Engineer: The target is a DUF1492 domain-containing protein from Bacilli: MEAKEYLKQTDGLQHHIDLLKIEVEQLQLQSQSVQGVEYGERISSPNRNTEAPFVRCLLRKQAVEEQIKREEEYLSSLKLDISDAIDKLDSVDERILLRARYINSSSWDEIANQLNYSLRSTHRIHAQALQHFVIPK

The starting design is an 88-residue minibinder: SLLEEYKNKPDFKKLFKKAKKDIKDSWDEAIKYLKKQGKGGLSKKELYEEVYDLVDDKVNKYTKKLAGGNPELYGQVFDEFFDMLLKL

Structure prediction before any mutation:
Amino acid sequence: MEAKEYLKQTDGLQHHIDLLKIEVEQLQLQSQSVQGVEYGERISSPNRNTEAPFVRCLLRKQAVEEQIKREEEYLSSLKLDISDAIDKLDSVDERILLRARYINSSSWDEIANQLNYSLRSTHRIHAQALQHFVIPK
Amino acid sequence: SLLEEYKNKPDFKKLFKKAKKDIKDSWDEAIKYLKKQGKGGLSKKELYEEVYDLVDDKVNKYTKKLAGGNPELYGQVFDEFFDMLLKL
């Protein structure tokens, strides 16, 4: 595993968590719609199924919520591991750059402004930081 | 410049030409990839952010190889590749 691949893990994990949160929101809306339909069916036609669509929606939502919790805990732990590894770099500029890029998700222009360097120099520092970075484990 | 002096050396010139072509081809492939993923509507700045991350490993590898441990040459080679990408 290369240094940049390791450092980018938080982006992928955060994106997946965000998608799961959208799924929870969609399941909540679906459960409200299904609950209305099932209530109407119960009035005119008794429910003959012990596993109602409403219950299946809620069970799925709970499972996704538990997955979100597990992944958020892992993301927090991963960020601490990455932060500790960044802190082992000797160069202050390299530490600031890697934290800004891979912990704080800053754009290259924002990093250049923070370091008070040109965009070109910022990219050179990034390349040097990746060469010096030691993957933990 | 130190880079202009090294461009006169046959082995350096050959590798430099290969590197420019390979980097440009990789950039063009990254653009095609992003368009396939539905990102053809990104601004030029946003596209740069995405494409640079896809190609920077190759840029850095060639720059290190061409510079041979010379920091001044590293900077000049890197700047040449960076300027080439900005014109695309």

How does it sit on the target?

Analyst: All structures and outcomes here are computed, not measured, so real binding may differ. The binder uses helices 3 and 4. On helix 3, Y48 and Y52 lie against target H123, while E49 and Y52 meet target W108. Binder E49 and D53 form salt bridges with target R101, D56 and D57 with target K4, and K45 with target D109. On helix 4, F78 and F82 cover the target helix around H123, and D79 and D83 pair with target R120.

Engineer: Taking that design as the reference, does D79F hurt binding?

Analyst: No, predicted binding is essentially unchanged. This helix 4 position gives up its salt bridge to target R120, and the ring lies against R120, S121 and R124. The added packing may offset the lost charge pair. The reference stays.

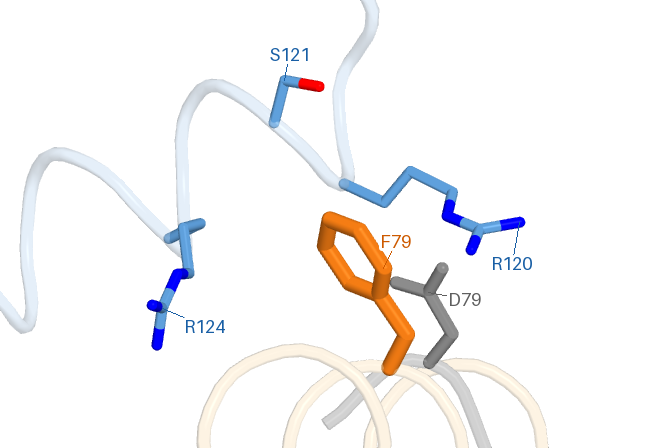
D79F beside target R120, S121 and R124, with the old side chain gray, the new one orange and target residues blue. These views use one predicted model apiece and draw its polar contacts as dashes; the discussion ignores those that don't recur across predictions.

Engineer: True or false: the Y52R+D83N variant and the reference bind about equally.

Analyst: False; the variant is predicted to bind worse. It removes the ring that meets target W108 and H123 and a charge that pairs with target R120. Either loss could matter, but the variant cannot be placed reliably, so its new contacts are unknown.

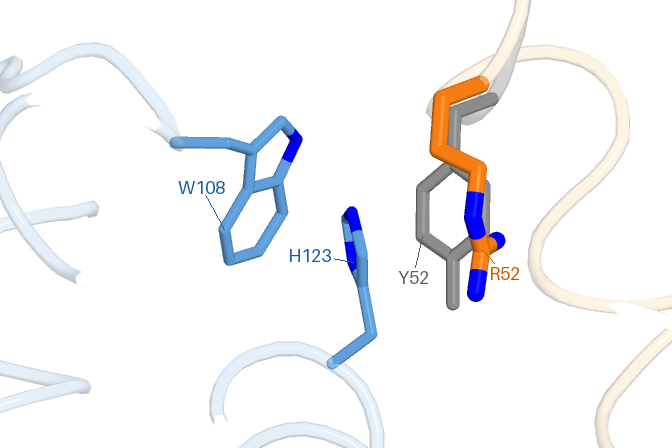
Y52R with target W108 and H123.

Engineer: Is D53I+D56G+K64G likely to reinforce the interaction?

Analyst: No, it is expected to undermine it severely. In the reference, D53 and D56 hold target K4, D53 also pairs with R101, and K64 only grazes target Q131. No dependable bound structure emerges for the variant. Losing the acids may be costly, and the glycines may also loosen helix 3.

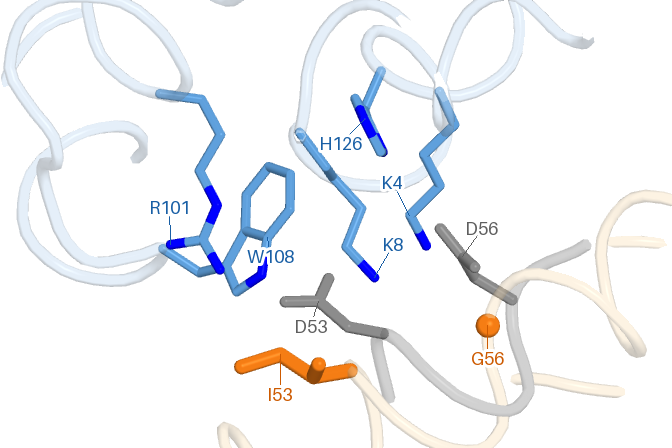
D53I and D56G with target K4, K8, R101, W108 and H126.

Engineer: Which binds more tightly, the Y74F variant or the reference?

Analyst: The variant, by a large predicted margin. On helix 4, tyrosine only brushes target A127 and Q131, whereas phenylalanine settles against A127, Q128 and Q131. Binder F78 also reaches A127, although Y48 loses target H123. Removing a hydroxyl that is costly to bury plausibly lets the ring sit closer. This variant becomes the reference.

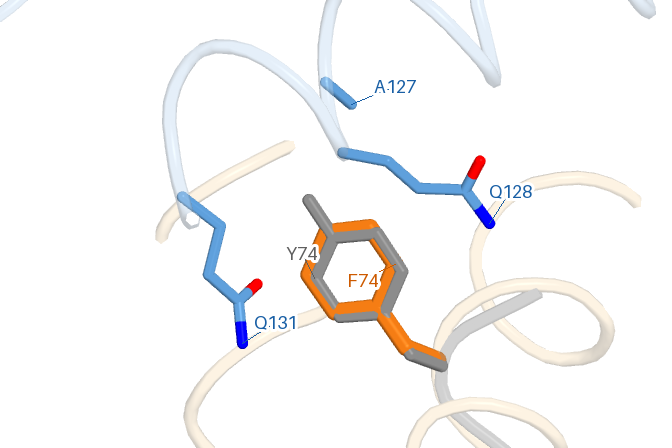
Y74F with target A127, Q128 and Q131, the old binder overlaid on the new pose.

Engineer: Would I regret ordering D79Q?

Analyst: Probably; predicted binding gets far worse. D79 now rests against target R120 and R124 and forms a salt bridge with R124. Glutamine lacks the charge for that pairing, which may explain the drop, though the variant's placement is too uncertain to describe.

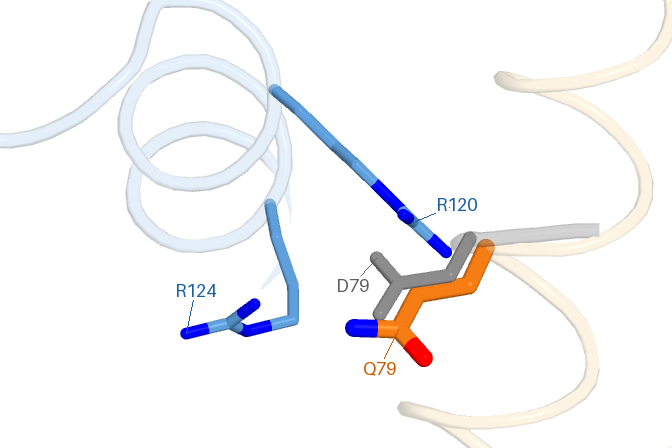
D79Q with target R120 and R124.

Engineer: Does E49D+N60D hurt binding?

Analyst: Yes, badly, according to the prediction. On helix 3, D49 keeps contact with target W108, adds a hydrogen bond to its backbone and pairs with R101, so these contacts don't explain the loss. However, N60 rests on target A127, while D60 only skims A127 and L130, and binder F74 loses target Q128. A charge beside that nonpolar patch may be unwelcome, but neither mutation is tested alone.

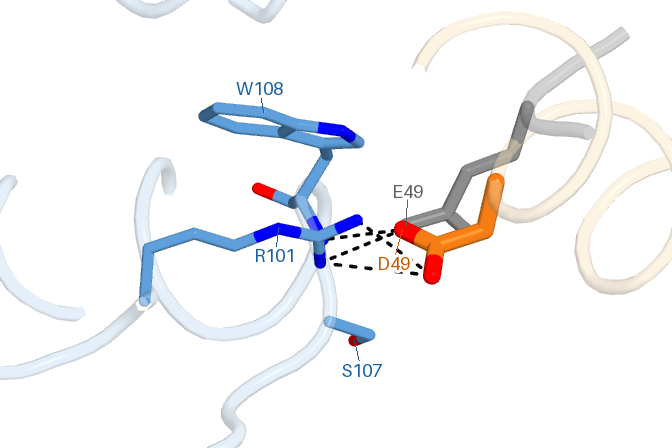
E49D with target R101, S107 and W108.

Engineer: True or false: the K64R variant and the reference bind about equally.

Analyst: True, as modelled. Arginine on helix 3 makes fuller contact with target Q131 than lysine does, but exchanging one long positive side chain for another seems to add little. The reference keeps K64.

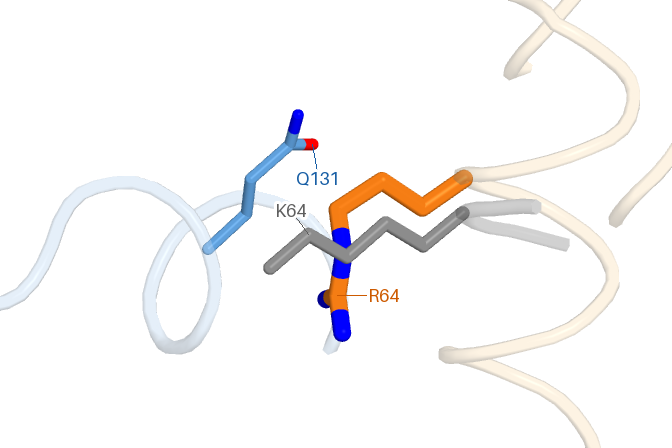
K64R with target Q131.

Engineer: Is P71E+F78H+F82Y likely to reinforce the interaction?

Analyst: Yes, it is predicted to. Proline 71 has no stable partner, whereas glutamate lies against target H132 and hydrogen bonds to it. H78 retains the phenylalanine's contacts with target H123, R124 and A127, and Y82 keeps R120 and H123 but loses L119. Binder Y52 also gains a hydrogen bond to target H126, and D79 a salt bridge to R120. Extending helix 4's reach may help, though the credit cannot be divided. All three mutations enter the reference.

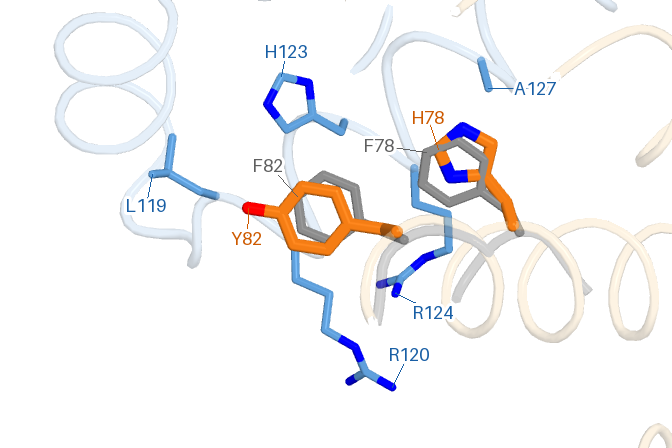
F78H and F82Y with target L119, R120, H123, R124 and A127.

Engineer: Compare E49A+E71G+G75M with the reference: which binds more tightly?

Analyst: The reference, by a wide computed margin. A49 touches target L119 but loses the hydrogen bond to W108's backbone, and G71 loses the one to target H132. M75 covers target R124, A127 and Q128, where glycine makes little contact, yet binder N60 and F74 lose A127. Lost hydrogen bonds and crowding could both contribute.

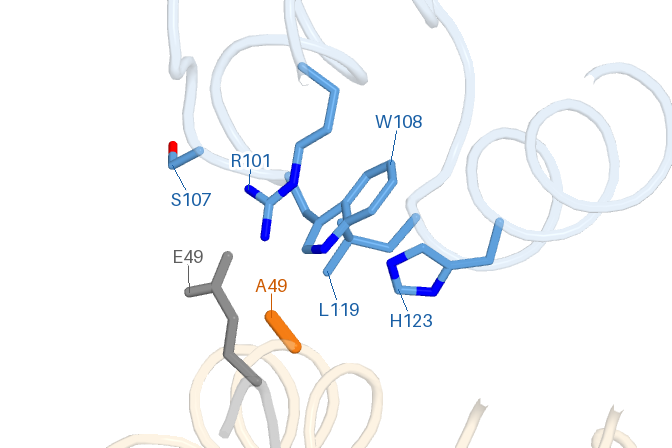
E49A with target R101, S107, W108, L119 and H123.

Engineer: Is D53N+K64R+G75Y something I'd regret ordering?

Analyst: Probably; binding is expected to be far worse. N53 reduces the salt bridge with target R101 to a hydrogen bond and loses K4, while R64 leaves target Q131. Y75 lies against target R124 and hydrogen bonds to Q128, but binder E71 loses H132. Bulk at 75 may displace helix 4, although the missing charge at 53 could matter as much.

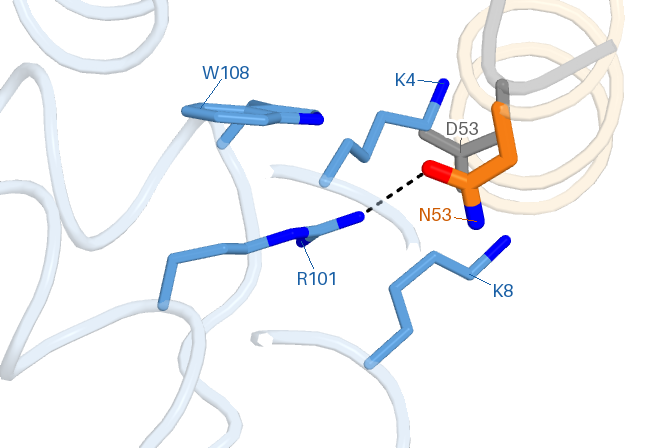
D53N with target K4, K8, R101 and W108.

Engineer: Does K64Q+G75D hurt binding?

Analyst: Yes, modelled binding weakens. Q64 hardly reaches target Q131, which lysine rests against. D75 meets target R124 and hydrogen bonds to Q128, but binder E71 again loses H132, and D79 loses its salt bridge to target R120. This suggests that a side chain at 75 gains contacts at its neighbors' expense, though that position is never changed alone.

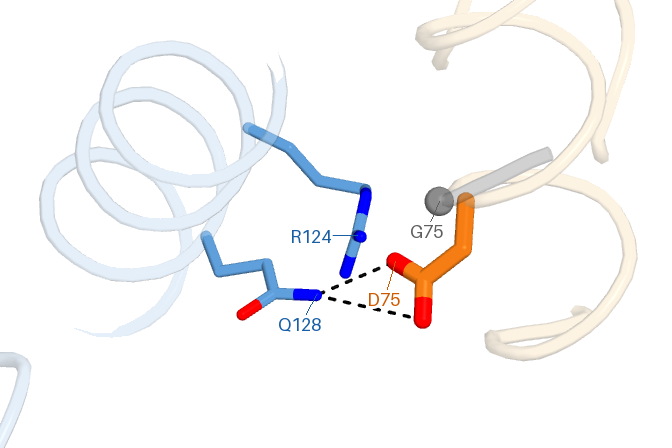
G75D with target R124 and Q128.

Engineer: True or false: the D79Y variant and the reference bind about equally.

Analyst: False; the variant's predicted binding is far worse. Aspartate here forms salt bridges with target R120 and R124, while tyrosine merely leans on R120. Binder F74 also loses target Q128, and Y82 loses R120. A neutral ring appears to be a poor substitute for an acid between these arginines.

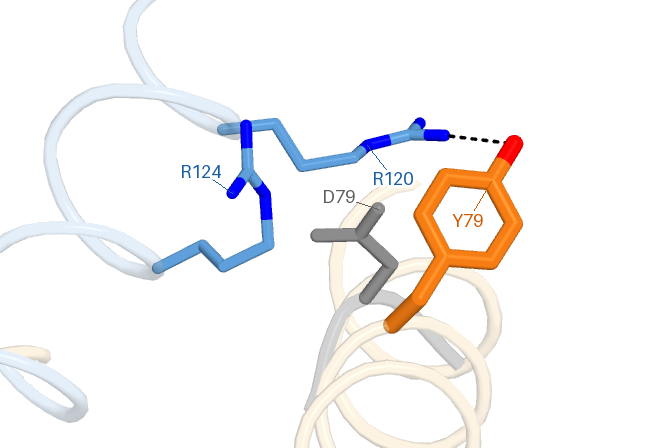
D79Y with target R120 and R124.

Engineer: Is D57Y+Y82V likely to reinforce the interaction?

Analyst: Yes, the prediction is for tighter binding. Y57 gives up the salt bridge to target K4 and finds no steady partner, while the smaller V82 still meets target R120 and H123. Binder Y48 gains target L119 and a hydrogen bond to H123, although Y52 loses its bond to H126. Valine may leave room for Y48, but the mutated residues' own contacts don't explain the gain. Both mutations enter the reference.

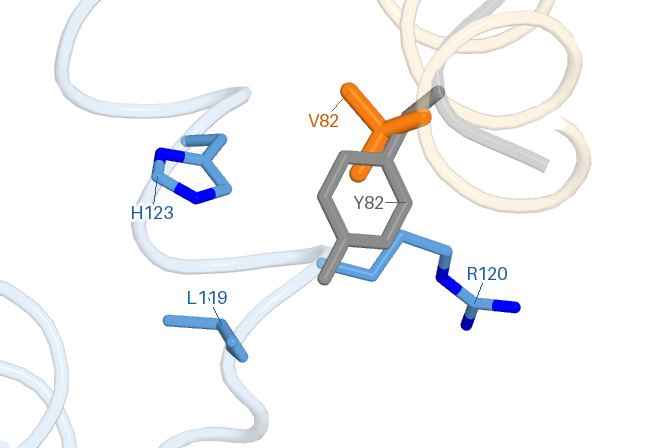
Y82V with target L119, R120 and H123.

Engineer: Which binds more tightly, the K45N variant or the reference?

Analyst: Neither; their predictions look equivalent. The salt bridge from helix 3 to target D109 dwindles to a glancing contact, suggesting that this pair contributes little. The reference keeps K45.

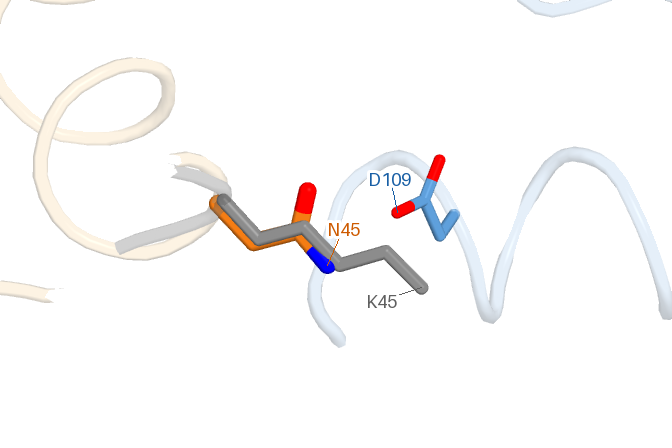
K45N with target D109.

Engineer: Would I regret ordering Y52L+K64N?

Analyst: Probably; computed binding gets worse. Leucine keeps target H123 but loses W108, and N64 replaces lysine's packing against target Q131 with a hydrogen bond. An aromatic ring at 52 may be needed to span W108 and H123, though the effects aren't separated.

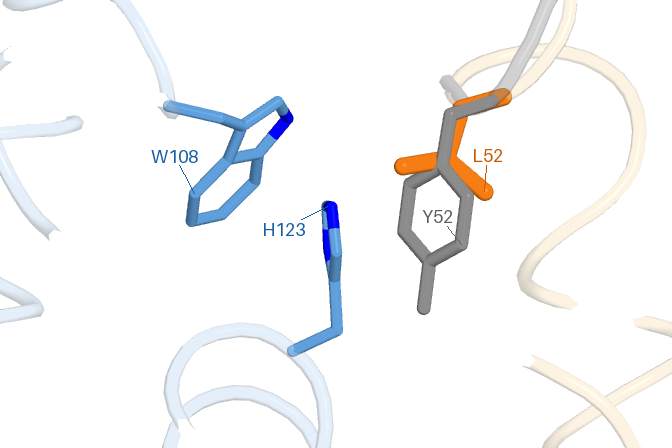
Y52L with target W108 and H123.

Engineer: Does D79F hurt binding on the current reference?

Analyst: Yes, it is predicted to. Phenylalanine touches only target R120, sacrificing salt bridges with R120 and R124. In the starting design, where this mutation is neutral, aspartate pairs only with R120 and the ring finds broader contact. There now seems to be more to lose and less to gain.

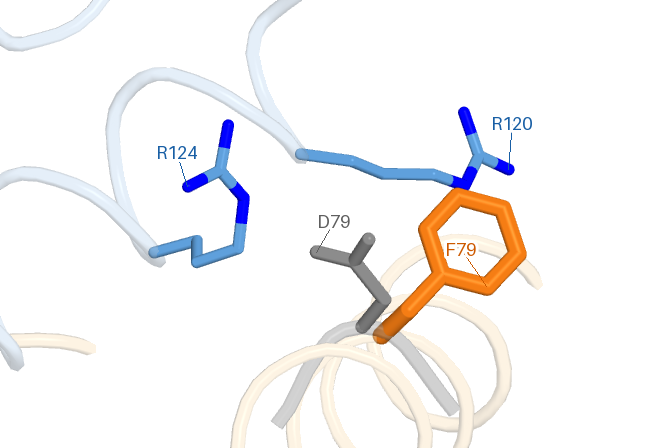
D79F with target R120 and R124.

Engineer: Which design is best overall?

Analyst: The one carrying D57Y+P71E+Y74F+F78H+F82V relative to the start. Its predicted binding is far better, and its interface is modelled with confidence: SLLEEYKNKPDFKKLFKKAKKDIKDSWDEAIKYLKKQGKGGLSKKELYEEVYDLVDYKVNKYTKKLAGGNEELFGQVHDEFVDMLLKL

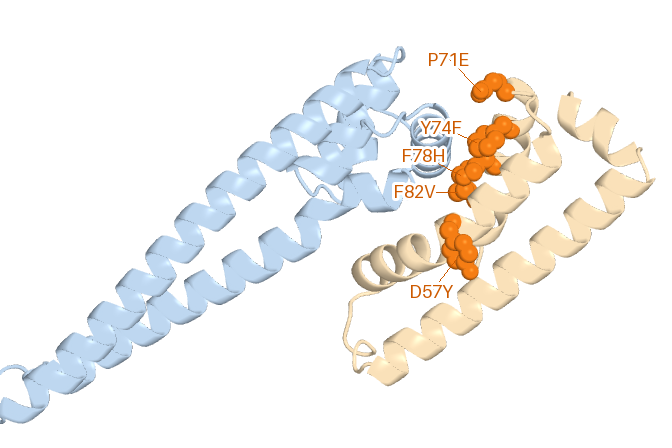
The final complex, with the target pale blue, the binder pale orange and side chains that differ from the start as orange spheres.

Engineer: What does this target want from a binder?

Analyst: The predictions favor close packing along the target helix from L119 to Q131, flanked by acids facing the target's basic residues. The clearest preferences are phenylalanine over tyrosine at binder position 74, against target A127, Q128 and Q131, and aspartate at 79 once it pairs with target R124.

With less certainty, since the evidence comes from combined mutations, they favor an aromatic at 52 across target W108 and H123, and acids at 49 for R101, at 53 and 56 for K4, and at 83 for R120. Glutamate at 71 reaches target H132, while histidine at 78 and a compact valine at 82 fit around H123. Binder position 45 tolerates asparagine, and 64 arginine.

They disfavor variants that add a side chain at 75, put an acid at 60 or introduce glycines into helix 3, and they give little reason to seek a new contact at the cost of established ones.